A minibinder against a MarR family transcriptional regulator

The starting design was a 63-residue helical minibinder that lay across a largely helical surface of its target, a MarR family transcriptional regulator from Actinomycetota.

Target sequence: MTDTRWLTDEQQRAWRRFAAVMMQLPSALDTQLQQDAHITHFGYWVLAMLSERPGRSARMSELAALANGSQSRLSHLVARLEERGWVRRERTPDDGRGYVAVLTDEGYTKVVETAPGHVDKVRSLVFDALTPEQVVQLADISATILARLSPTPTPTLPASPHPDQGPCRRSRANGRGFEIKARPFALDRQQGP

Starting binder sequence: QDDFSLEELFKRGFKIMLEIEDEIDKTKDPAIRSFLRRQLRQLAALLSANIPFPKVFREAFRQ

The predicted pose of the binder on its target:
Amino acid sequence: MTDTRWLTDEQQRAWRRFAAVMMQLPSALDTQLQQDAHITHFGYWVLAMLSERPGRSARMSELAALANGSQSRLSHLVARLEERGWVRRERTPDDGRGYVAVLTDEGYTKVVETAPGHVDKVRSLVFDALTPEQVVQLADISATILARLSPTPTPTLPASPHPDQGPCRRSRANGRGFEIKARPFALDRQQGP
Amino acid sequence: QDDFSLEELFKRGFKIMLEIEDEIDKTKDPAIRSFLRRQLRQLAALLSANIPFPKVFREAFRQ
């Protein structure tokens, strides 16, 4: 009786191409990054993250909060990077009980040596094939879909079951919500998180 | 219209990658461990490509 709203032919074509990109792009980038047996891709990602933060550092407690309770795994990863001389741990200046993971000059050099080739590959595979208009469209399409995937807390109560969601869906929100809400930022000038 | 911030991307990526490492440690089957390690490598490579250059390289790259 009631029919499913199946995807149209055009929607199916778009979906298949999108899915193929999601499957193939990570593999191509993995291949490009393969050269250094002494650092895992995840380890490199951590160094790159630290390089973008103020002071090229992060509190271990902040990293652990991002890890959502996987603190021993985090400490093991950081210890491996420390053994290679790319990261060091320092006691916090304030309380002396916590630690800060700090990217060393050698760790920064590792990022500087690796990142250009990796980004050149991304440019070659994706952005060199796109017009400037298509780049804008990709950003807009991605943002639209991500908004559906990443619900944002609002200053009003969550949507009620059927009646009325209320007019105040705009979050003129507090600072507490900033880190969990996706907002358009001028990230090209961002000097870290 | 809401953007996925760079920090949110890193936060979620970091969490997922640590969870995969936990599964690798829990799994005894060598074939499954190998598969999980490959998935971890590929995700990390994808997320590293999405991380901007250090600031000094962003300016050079823009010329």
């Amino acid at each position: 009786m009631t029919d499913t709203r199946w995807l149209t032919d055009e929607q199916q074509r778009a979906w298949r191409r999108f899915a193929a990109v999601m499957m193939q792009l990570p593999s191509a980038l993995d291949t490009q990054l393969q050269q250094d047996a002494h650092i895992t891709h995840f380890g490199y990602w951590v160094l790159a993250m630290l390089s973008e933060r103020p002071g090229r550092s992060a509190r271990m407690s902040e990293l652990a909060a991002l890890a959502n309770g996987s603190q021993s795994r985090l400490s093991h990863l950081v210890a491996r990077l420390e053994e290679r001389g790319w990261v060091r741990r320092e006691r916090t200046p304030d309380d002396g009980r916590g630690y800060v993971a700090v990217l060393t000059d050698e760790g920064y050099t590792k990022v500087v040596e690796t990142a250009p080739g990796h980004v050149d590959k991304v440019r070659s595979l994706v952005f060199d094939a796109l017009t400037p208009e298509q780049v804008v469209q990709l950003a807009d399409i991605s943002a639209t879909i991500l908004a559906r995937l990443s619900p944002t807390p609002t200053p009003t109560l969550p949507a009620s079951p059927h009646p009325d969601q209320g007019p105040c869906r705009r979050s003129r929100a507090n600072g507490r919500g900033f880190e969990i809400k996706a907002r358009p930022f001028a990230l090209d000038r961002q000097q870290g998180p | 219209q809401d953007d996925f911030s760079l920090e949110e991307l890193f936060k979620r990526g970091f969490k997922i990658m640590l969870e995969i490492e936990d599964e690798i440690d829990k799994t005894k089957d060598p074939a499954i461990r190998s598969f999980l390690r490959r998935q971890l490598r590929q995700l990390a490579a994808l997320l590293s490509a999405n991380i901007p250059f250090p600031k000094v390289f962003r300016e050079a790259f823009r010329q």

The binder's first helix placed Phe10, Phe14, Met17 and Leu18 on a hydrophobic patch around target Phe42, Trp45 and Leu66, while its Asp22 and Asp25 formed salt bridges with target Arg73. The second helix ran past target Pro26, Asp30, His41 and Tyr44, and the following loop and third helix reached toward target Val111 and Val119. All structures and effects described here came from computation, with no experimental measurement. Every mutation was made in the binder, on the running best.

1. Phenylalanine 14 to isoleucine was combined with leucine 47 to phenylalanine. Phe14 had rested against target Phe42, Trp45, Leu63, Leu66 and Leu74, and Leu47 against target Trp45. Predicted affinity fell sharply, and no reliable binding geometry emerged. Isoleucine may have underfilled the patch, or the new ring may have crowded the tryptophan, but the two effects could not be separated.

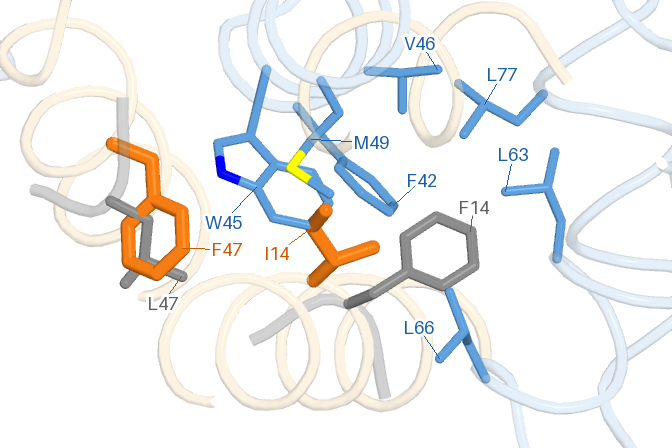
Phenylalanine 14 to isoleucine and leucine 47 to phenylalanine, overlaid on the earlier pose near target Phe42 and Trp45, with old side chains gray, new ones orange and target residues blue. Only one of the repeated predictions is pictured each time, with dashes for its possible hydrogen bonds; the text goes by what most predictions agree on, which may be fewer bonds.

2. Serine 48 to isoleucine came with asparagine 50 to alanine. Ser48 had touched target Tyr44, whereas Asn50 had no consistent partner. The variant ranked much higher and became the running best. Ile48 lay against target Tyr44, Trp45 and His118, Ala50 made no lasting contact, and the binder shifted, losing the hydrogen bond from its Asp22 to target Ser70. Burying a larger nonpolar side chain among aromatic rings was a plausible explanation, although neither mutation was tested alone.

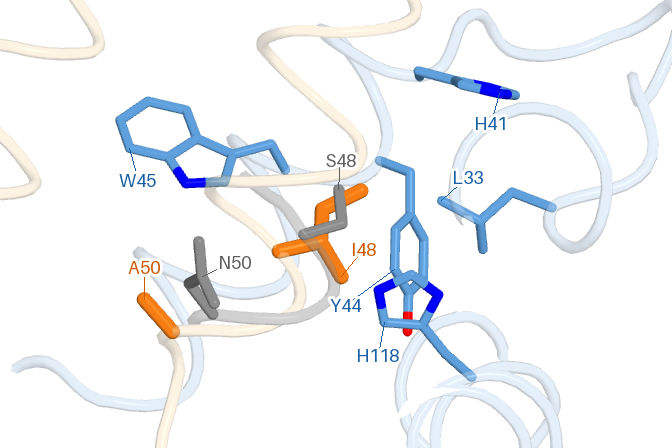
Serine 48 to isoleucine and asparagine 50 to alanine, with target His41, Tyr44, Trp45 and His118.

3. Alanine 45 to isoleucine replaced a residue that touched target Leu29 and Asp30 and hydrogen-bonded through its backbone to target His118. Predicted affinity rose, and this variant, now carrying Ile45, Ile48 and Ala50, became the running best. Ile45 gave up the hydrogen bond but also reached target Pro26 and His41. As the binder resettled, its Leu47 gained a backbone hydrogen bond to target Trp45. The larger side chain probably filled space that alanine had left empty.

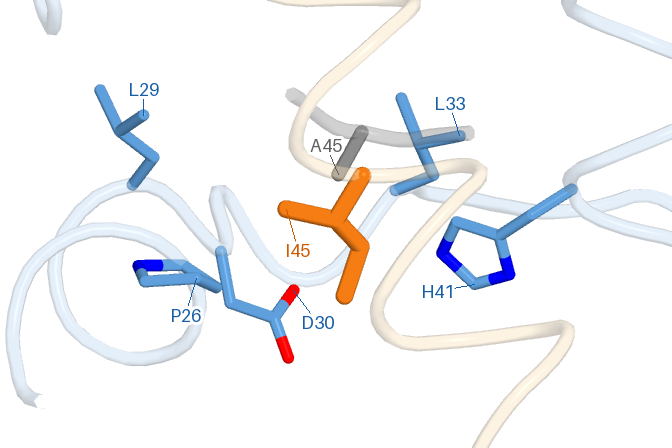
Alanine 45 to isoleucine, with target Pro26, Leu29, Asp30 and His41.

4. Leucine 6 to tyrosine altered a residue that only grazed target Met49 and Glu52. Predicted affinity was much lower. Tyr6 merely brushed Met49, and a shift in pose cost the binder several interactions, including Leu47's hydrogen bond to target Trp45. The bulkier ring may have disturbed the binder's seating, though its own contacts did little to explain so large a loss.

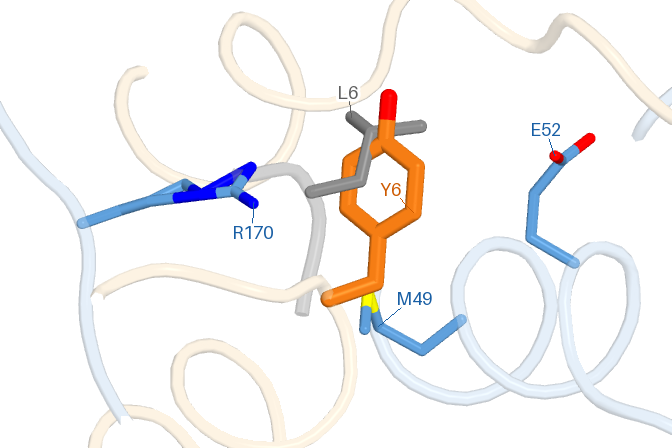
Leucine 6 to tyrosine, with target Met49 and Glu52.

5. Lysine was introduced in the loop by mutating isoleucine 51 to lysine, where the isoleucine had covered target Ala48 and Met49. The variant ranked far lower and could not be placed with confidence. A charged group was probably costly to bury on this nonpolar spot, even with target Glu52 nearby.

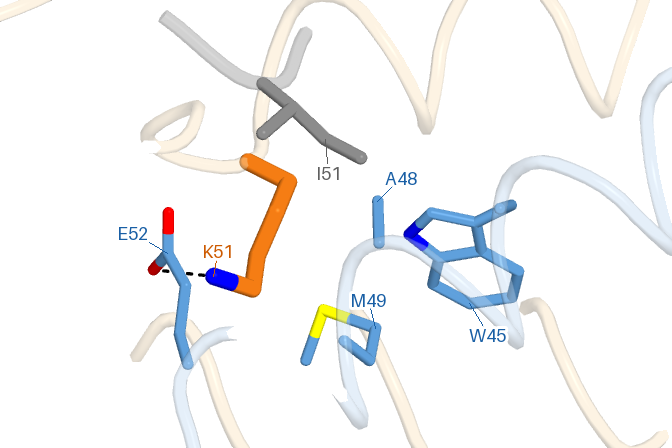
Isoleucine 51 to lysine, with target Ala48, Met49 and Glu52.

6. Phenylalanine 14 to methionine changed a residue now surrounded by target Phe42, Trp45, Val46, Leu63, Leu66, Leu74 and Leu77. Predicted affinity was essentially unchanged, and the running best kept Phe14. Met14 retained only Phe42, Trp45 and Leu66 as partners. A long, flexible hydrophobic chain apparently covered enough of the patch, so an aromatic ring did not seem essential.

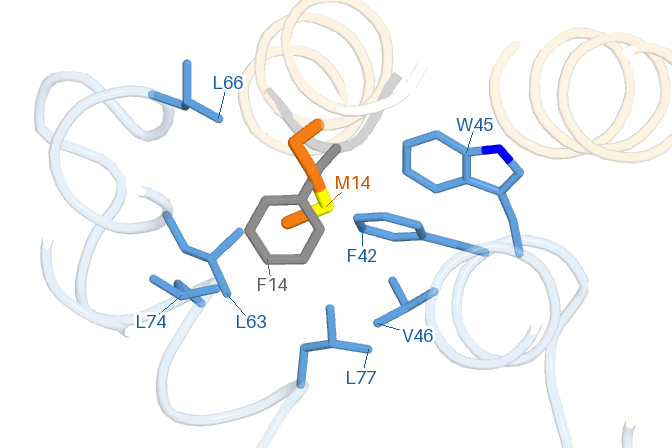
Phenylalanine 14 to methionine, with target Phe42, Trp45, Leu63, Leu66 and Leu74.

7. Methionine 17 to glycine was paired with glutamine 42 to asparagine. Met17 had lain against target Phe42 and Trp45, while Gln42 had scarcely reached target Pro26. Predicted affinity fell steeply. Asn42 settled against Pro26, but Gly17 hardly met target Phe42, and the binder's Phe14 lost that ring as the pose moved. Glycine removes side-chain packing and tends to weaken helices, making it the likelier cause, although the pairing left this unproven.

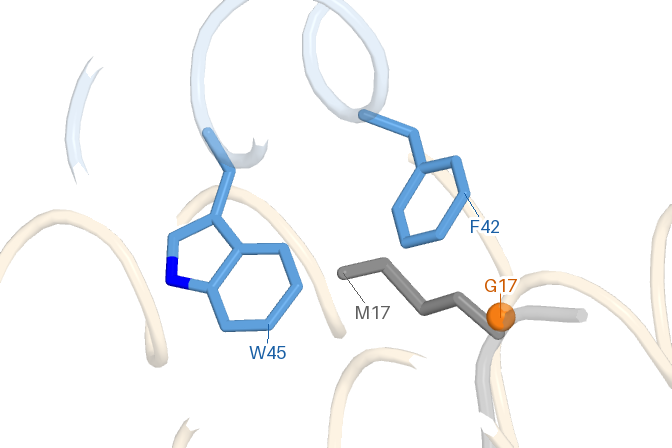
Methionine 17 to glycine, with target Phe42 and Trp45.

8. Phenylalanine 10 to asparagine accompanied phenylalanine 14 to methionine. Phe10 had contacted target Trp45, Met49, Arg53, Ala58 and Leu63, and Phe14 had occupied the adjoining hydrophobic patch. The variant ranked much lower, with no dependable pose. Since Met14 alone had been tolerated, suspicion fell on the small, polar Asn10.

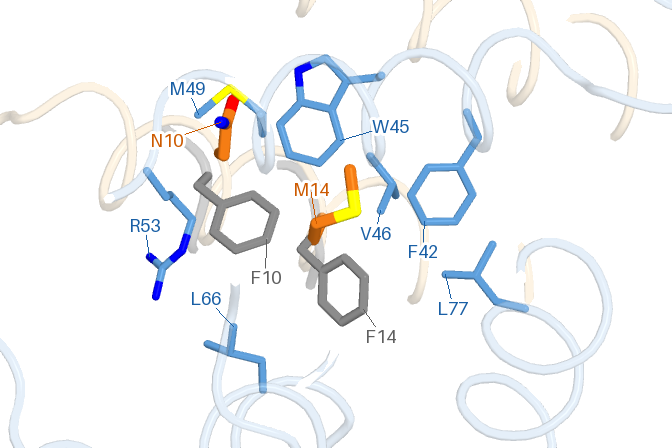
Phenylalanine 10 to asparagine and phenylalanine 14 to methionine, overlaid on the earlier pose near target Phe42, Trp45 and Met49.

9. Phenylalanine 53 to tryptophan enlarged a loop residue that sat against target Ala48, Val111, Ala115 and His118. Predicted affinity was lower. Trp53 exchanged His118 for target Tyr44 and Val119, and the binder moved, separating its Phe10 from target Ala58 and its Phe14 from target Leu77. The larger ring seemed to fit only at the expense of packing elsewhere.

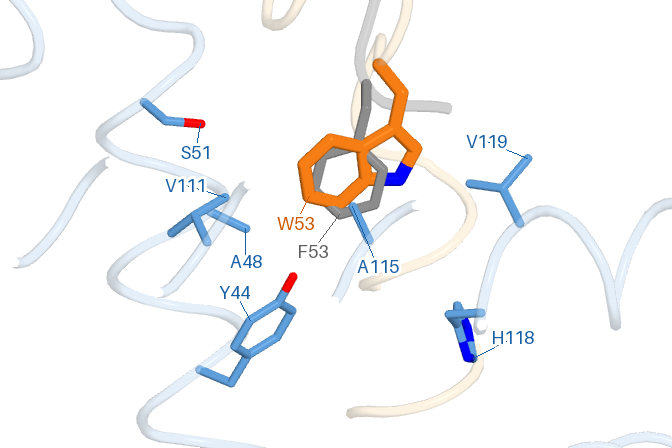
Phenylalanine 53 to tryptophan, with target Tyr44, Ala48, Val111, Ala115 and Val119.

10. Phenylalanine 10 to asparagine was joined with phenylalanine 53 to tryptophan. The former ring had lain by target Trp45 and Met49, the latter by target Val111 and Ala115. Predicted affinity fell greatly, and the binder's placement became uncertain. Trp53 alone had cost less, which again suggested that losing Phe10 did much of the damage.

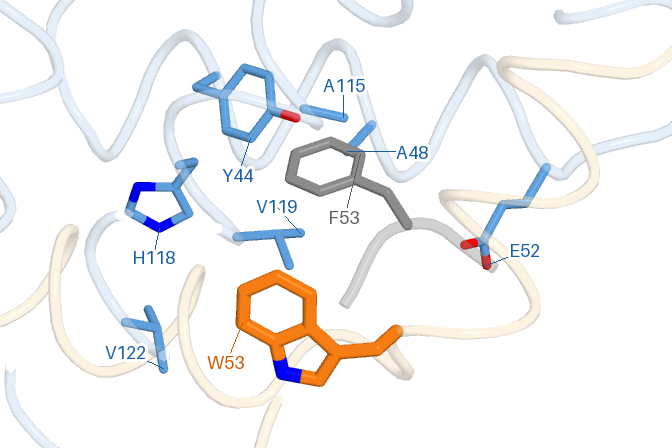
Phenylalanine 53 to tryptophan, with target Tyr44, Ala48, Ala115 and His118.

11. Phenylalanine 10 to asparagine was then made alone, removing the ring from among target Trp45, Met49, Arg53, Ala58 and Leu63. The variant ranked far lower and yielded no trustworthy complex. This mutation was therefore sufficient to disrupt the modelled interface, presumably because a short amide could not replace a broad nonpolar surface.

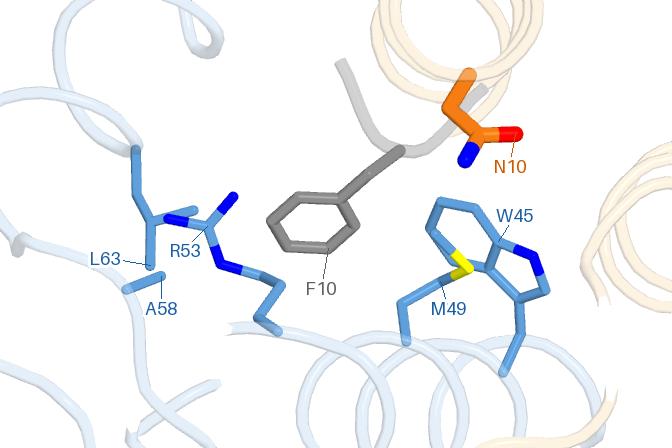
Phenylalanine 10 to asparagine, overlaid on the earlier pose near target Trp45, Met49 and Leu63.

12. Isoleucine 48 to alanine shortened the side chain lodged among target His41, Tyr44, Trp45 and His118. Predicted affinity was far lower, and no pose was well supported. A methyl group probably left this aromatic recess unfilled, consistent with Ile48 having driven the gain in variant 2.

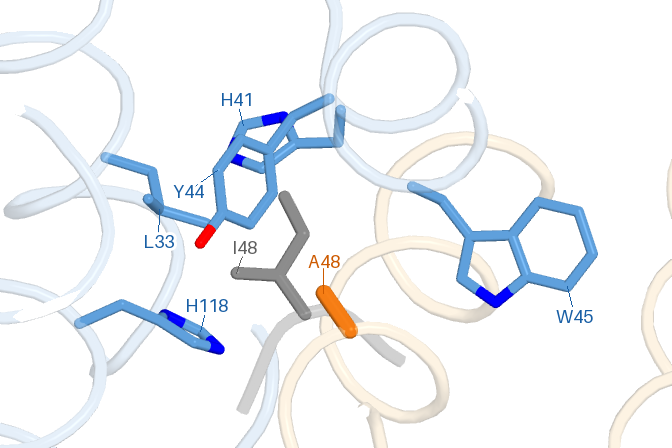
Isoleucine 48 to alanine, with target His41, Tyr44, Trp45 and His118.

13. Methionine 17 to isoleucine exchanged one hydrophobic residue for another beside target Phe42 and Trp45. The variant ranked much lower, without a convincing binding mode. Isoleucine is shorter and branches next to the backbone, so, like glycine, it may have lacked methionine's reach across the two rings.

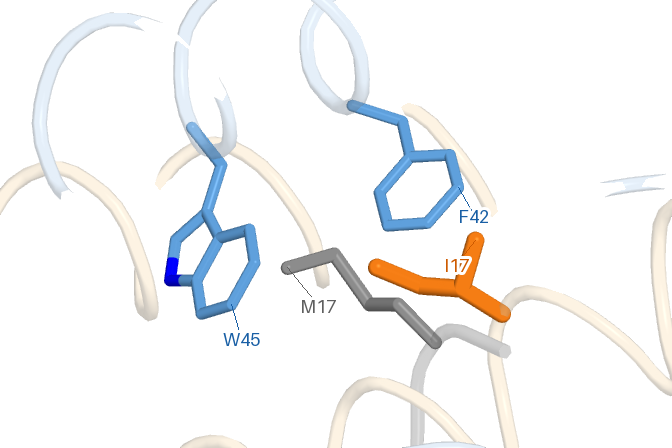
Methionine 17 to isoleucine, with target Phe42 and Trp45.

14. Isoleucine 51 to lysine and phenylalanine 53 to tryptophan together changed loop residues that had shared target Ala48 and had touched target Met49 and Val111, respectively. Predicted affinity fell markedly, leaving the pose unresolved. Each mutation had been unfavorable alone, and there was no sign that either compensated for the other.

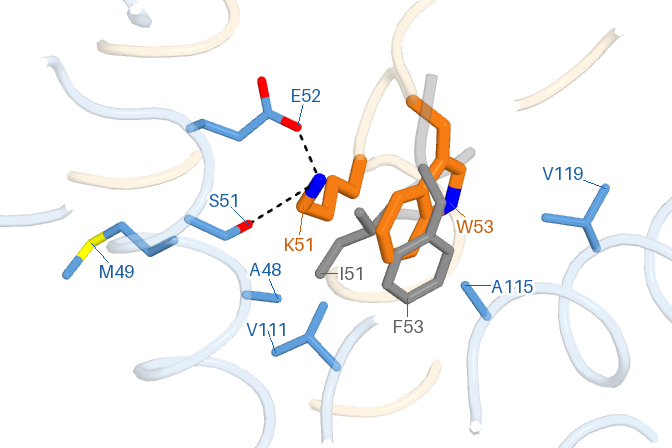
Isoleucine 51 to lysine and phenylalanine 53 to tryptophan, with target Ala48, Met49, Val111 and Ala115.

15. Phenylalanine 10 to asparagine was combined with glycine 13 to alanine. Phe10 had packed around target Trp45 and Met49, while Gly13 had only skimmed that tryptophan. The variant ranked far lower and had no reliable placement. Alanine usually stabilizes a helix relative to glycine, but any such benefit did not offset Asn10, and its own effect remained unknown.

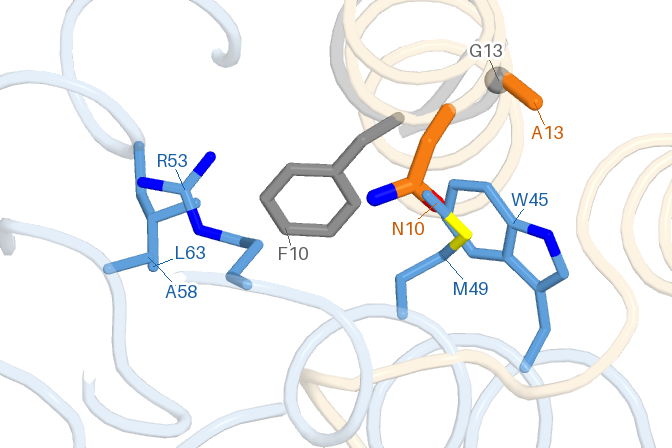
Phenylalanine 10 to asparagine and glycine 13 to alanine, overlaid on the earlier pose near target Trp45 and Met49.

16. Phenylalanine 14 to tyrosine came with leucine 47 to proline. Phe14 had filled the patch around target Phe42 and Leu63, and Leu47 had both touched and hydrogen-bonded to target Trp45. Predicted affinity was much lower, and no clear pose formed. A buried hydroxyl or a proline-distorted helix could each have been responsible.

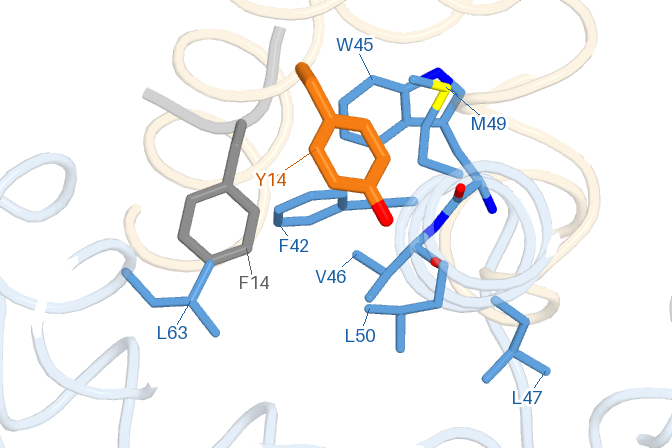
Phenylalanine 14 to tyrosine, overlaid on the earlier pose near target Phe42, Trp45, Val46 and Leu63.

17. Isoleucine 45 to leucine was paired with alanine 49 to arginine. Ile45 had contacted target Pro26, Leu29, Asp30 and His41, and Ala49 had touched target Leu29. Predicted affinity fell heavily, with no credible geometry. A long, charged arginine beside Leu29 seemed the more disruptive change, but leucine's different shape could also have contributed.

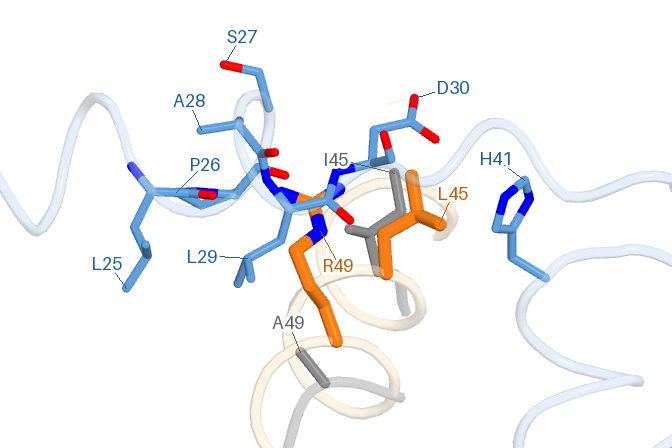
Isoleucine 45 to leucine and alanine 49 to arginine, overlaid on the earlier pose near target Pro26, Leu29, Asp30 and His41.

The best design overall was variant 3, which carried alanine 45 to isoleucine, serine 48 to isoleucine and asparagine 50 to alanine. It ranked far higher than the start, and its interface was predicted with confidence.

Final binder sequence: QDDFSLEELFKRGFKIMLEIEDEIDKTKDPAIRSFLRRQLRQLAILLIAAIPFPKVFREAFRQ

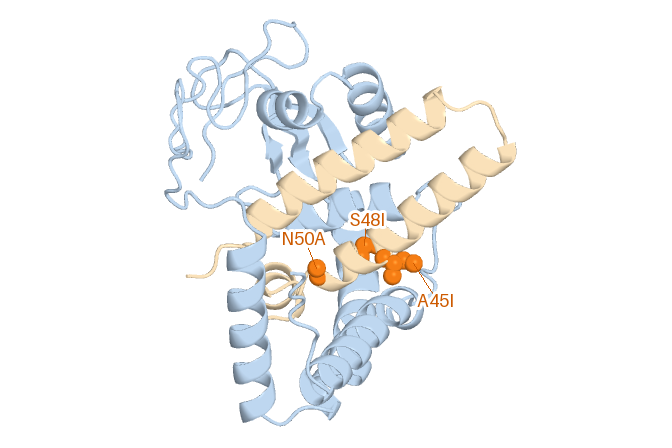
The whole final complex, with the target pale blue, the binder pale orange and side chains that differ from the start as orange spheres.

For this target, the predictions favored a well-fitted hydrophobic face centered on target Phe42 and Trp45. On the binder's first helix, that meant phenylalanine at 10, phenylalanine or methionine at 14, and methionine at 17. On the second, it meant isoleucine at 48 among the target's aromatic rings and isoleucine at 45 beside target Pro26 and Leu29. In the loop, nonpolar Ile51 and Phe53 were preferred. Salt bridges from binder Asp25 to target Arg73 and binder Arg41 to target Asp30 bordered this face, but their value went untested.

The predictions disfavored polar or charged replacements at binder positions 10 and 51, shorter side chains at 17 and 48, and larger ones at 6 and 53. Changes to Leu47 and Ala49 ranked lower only in combinations, so the case for keeping those residues was less certain.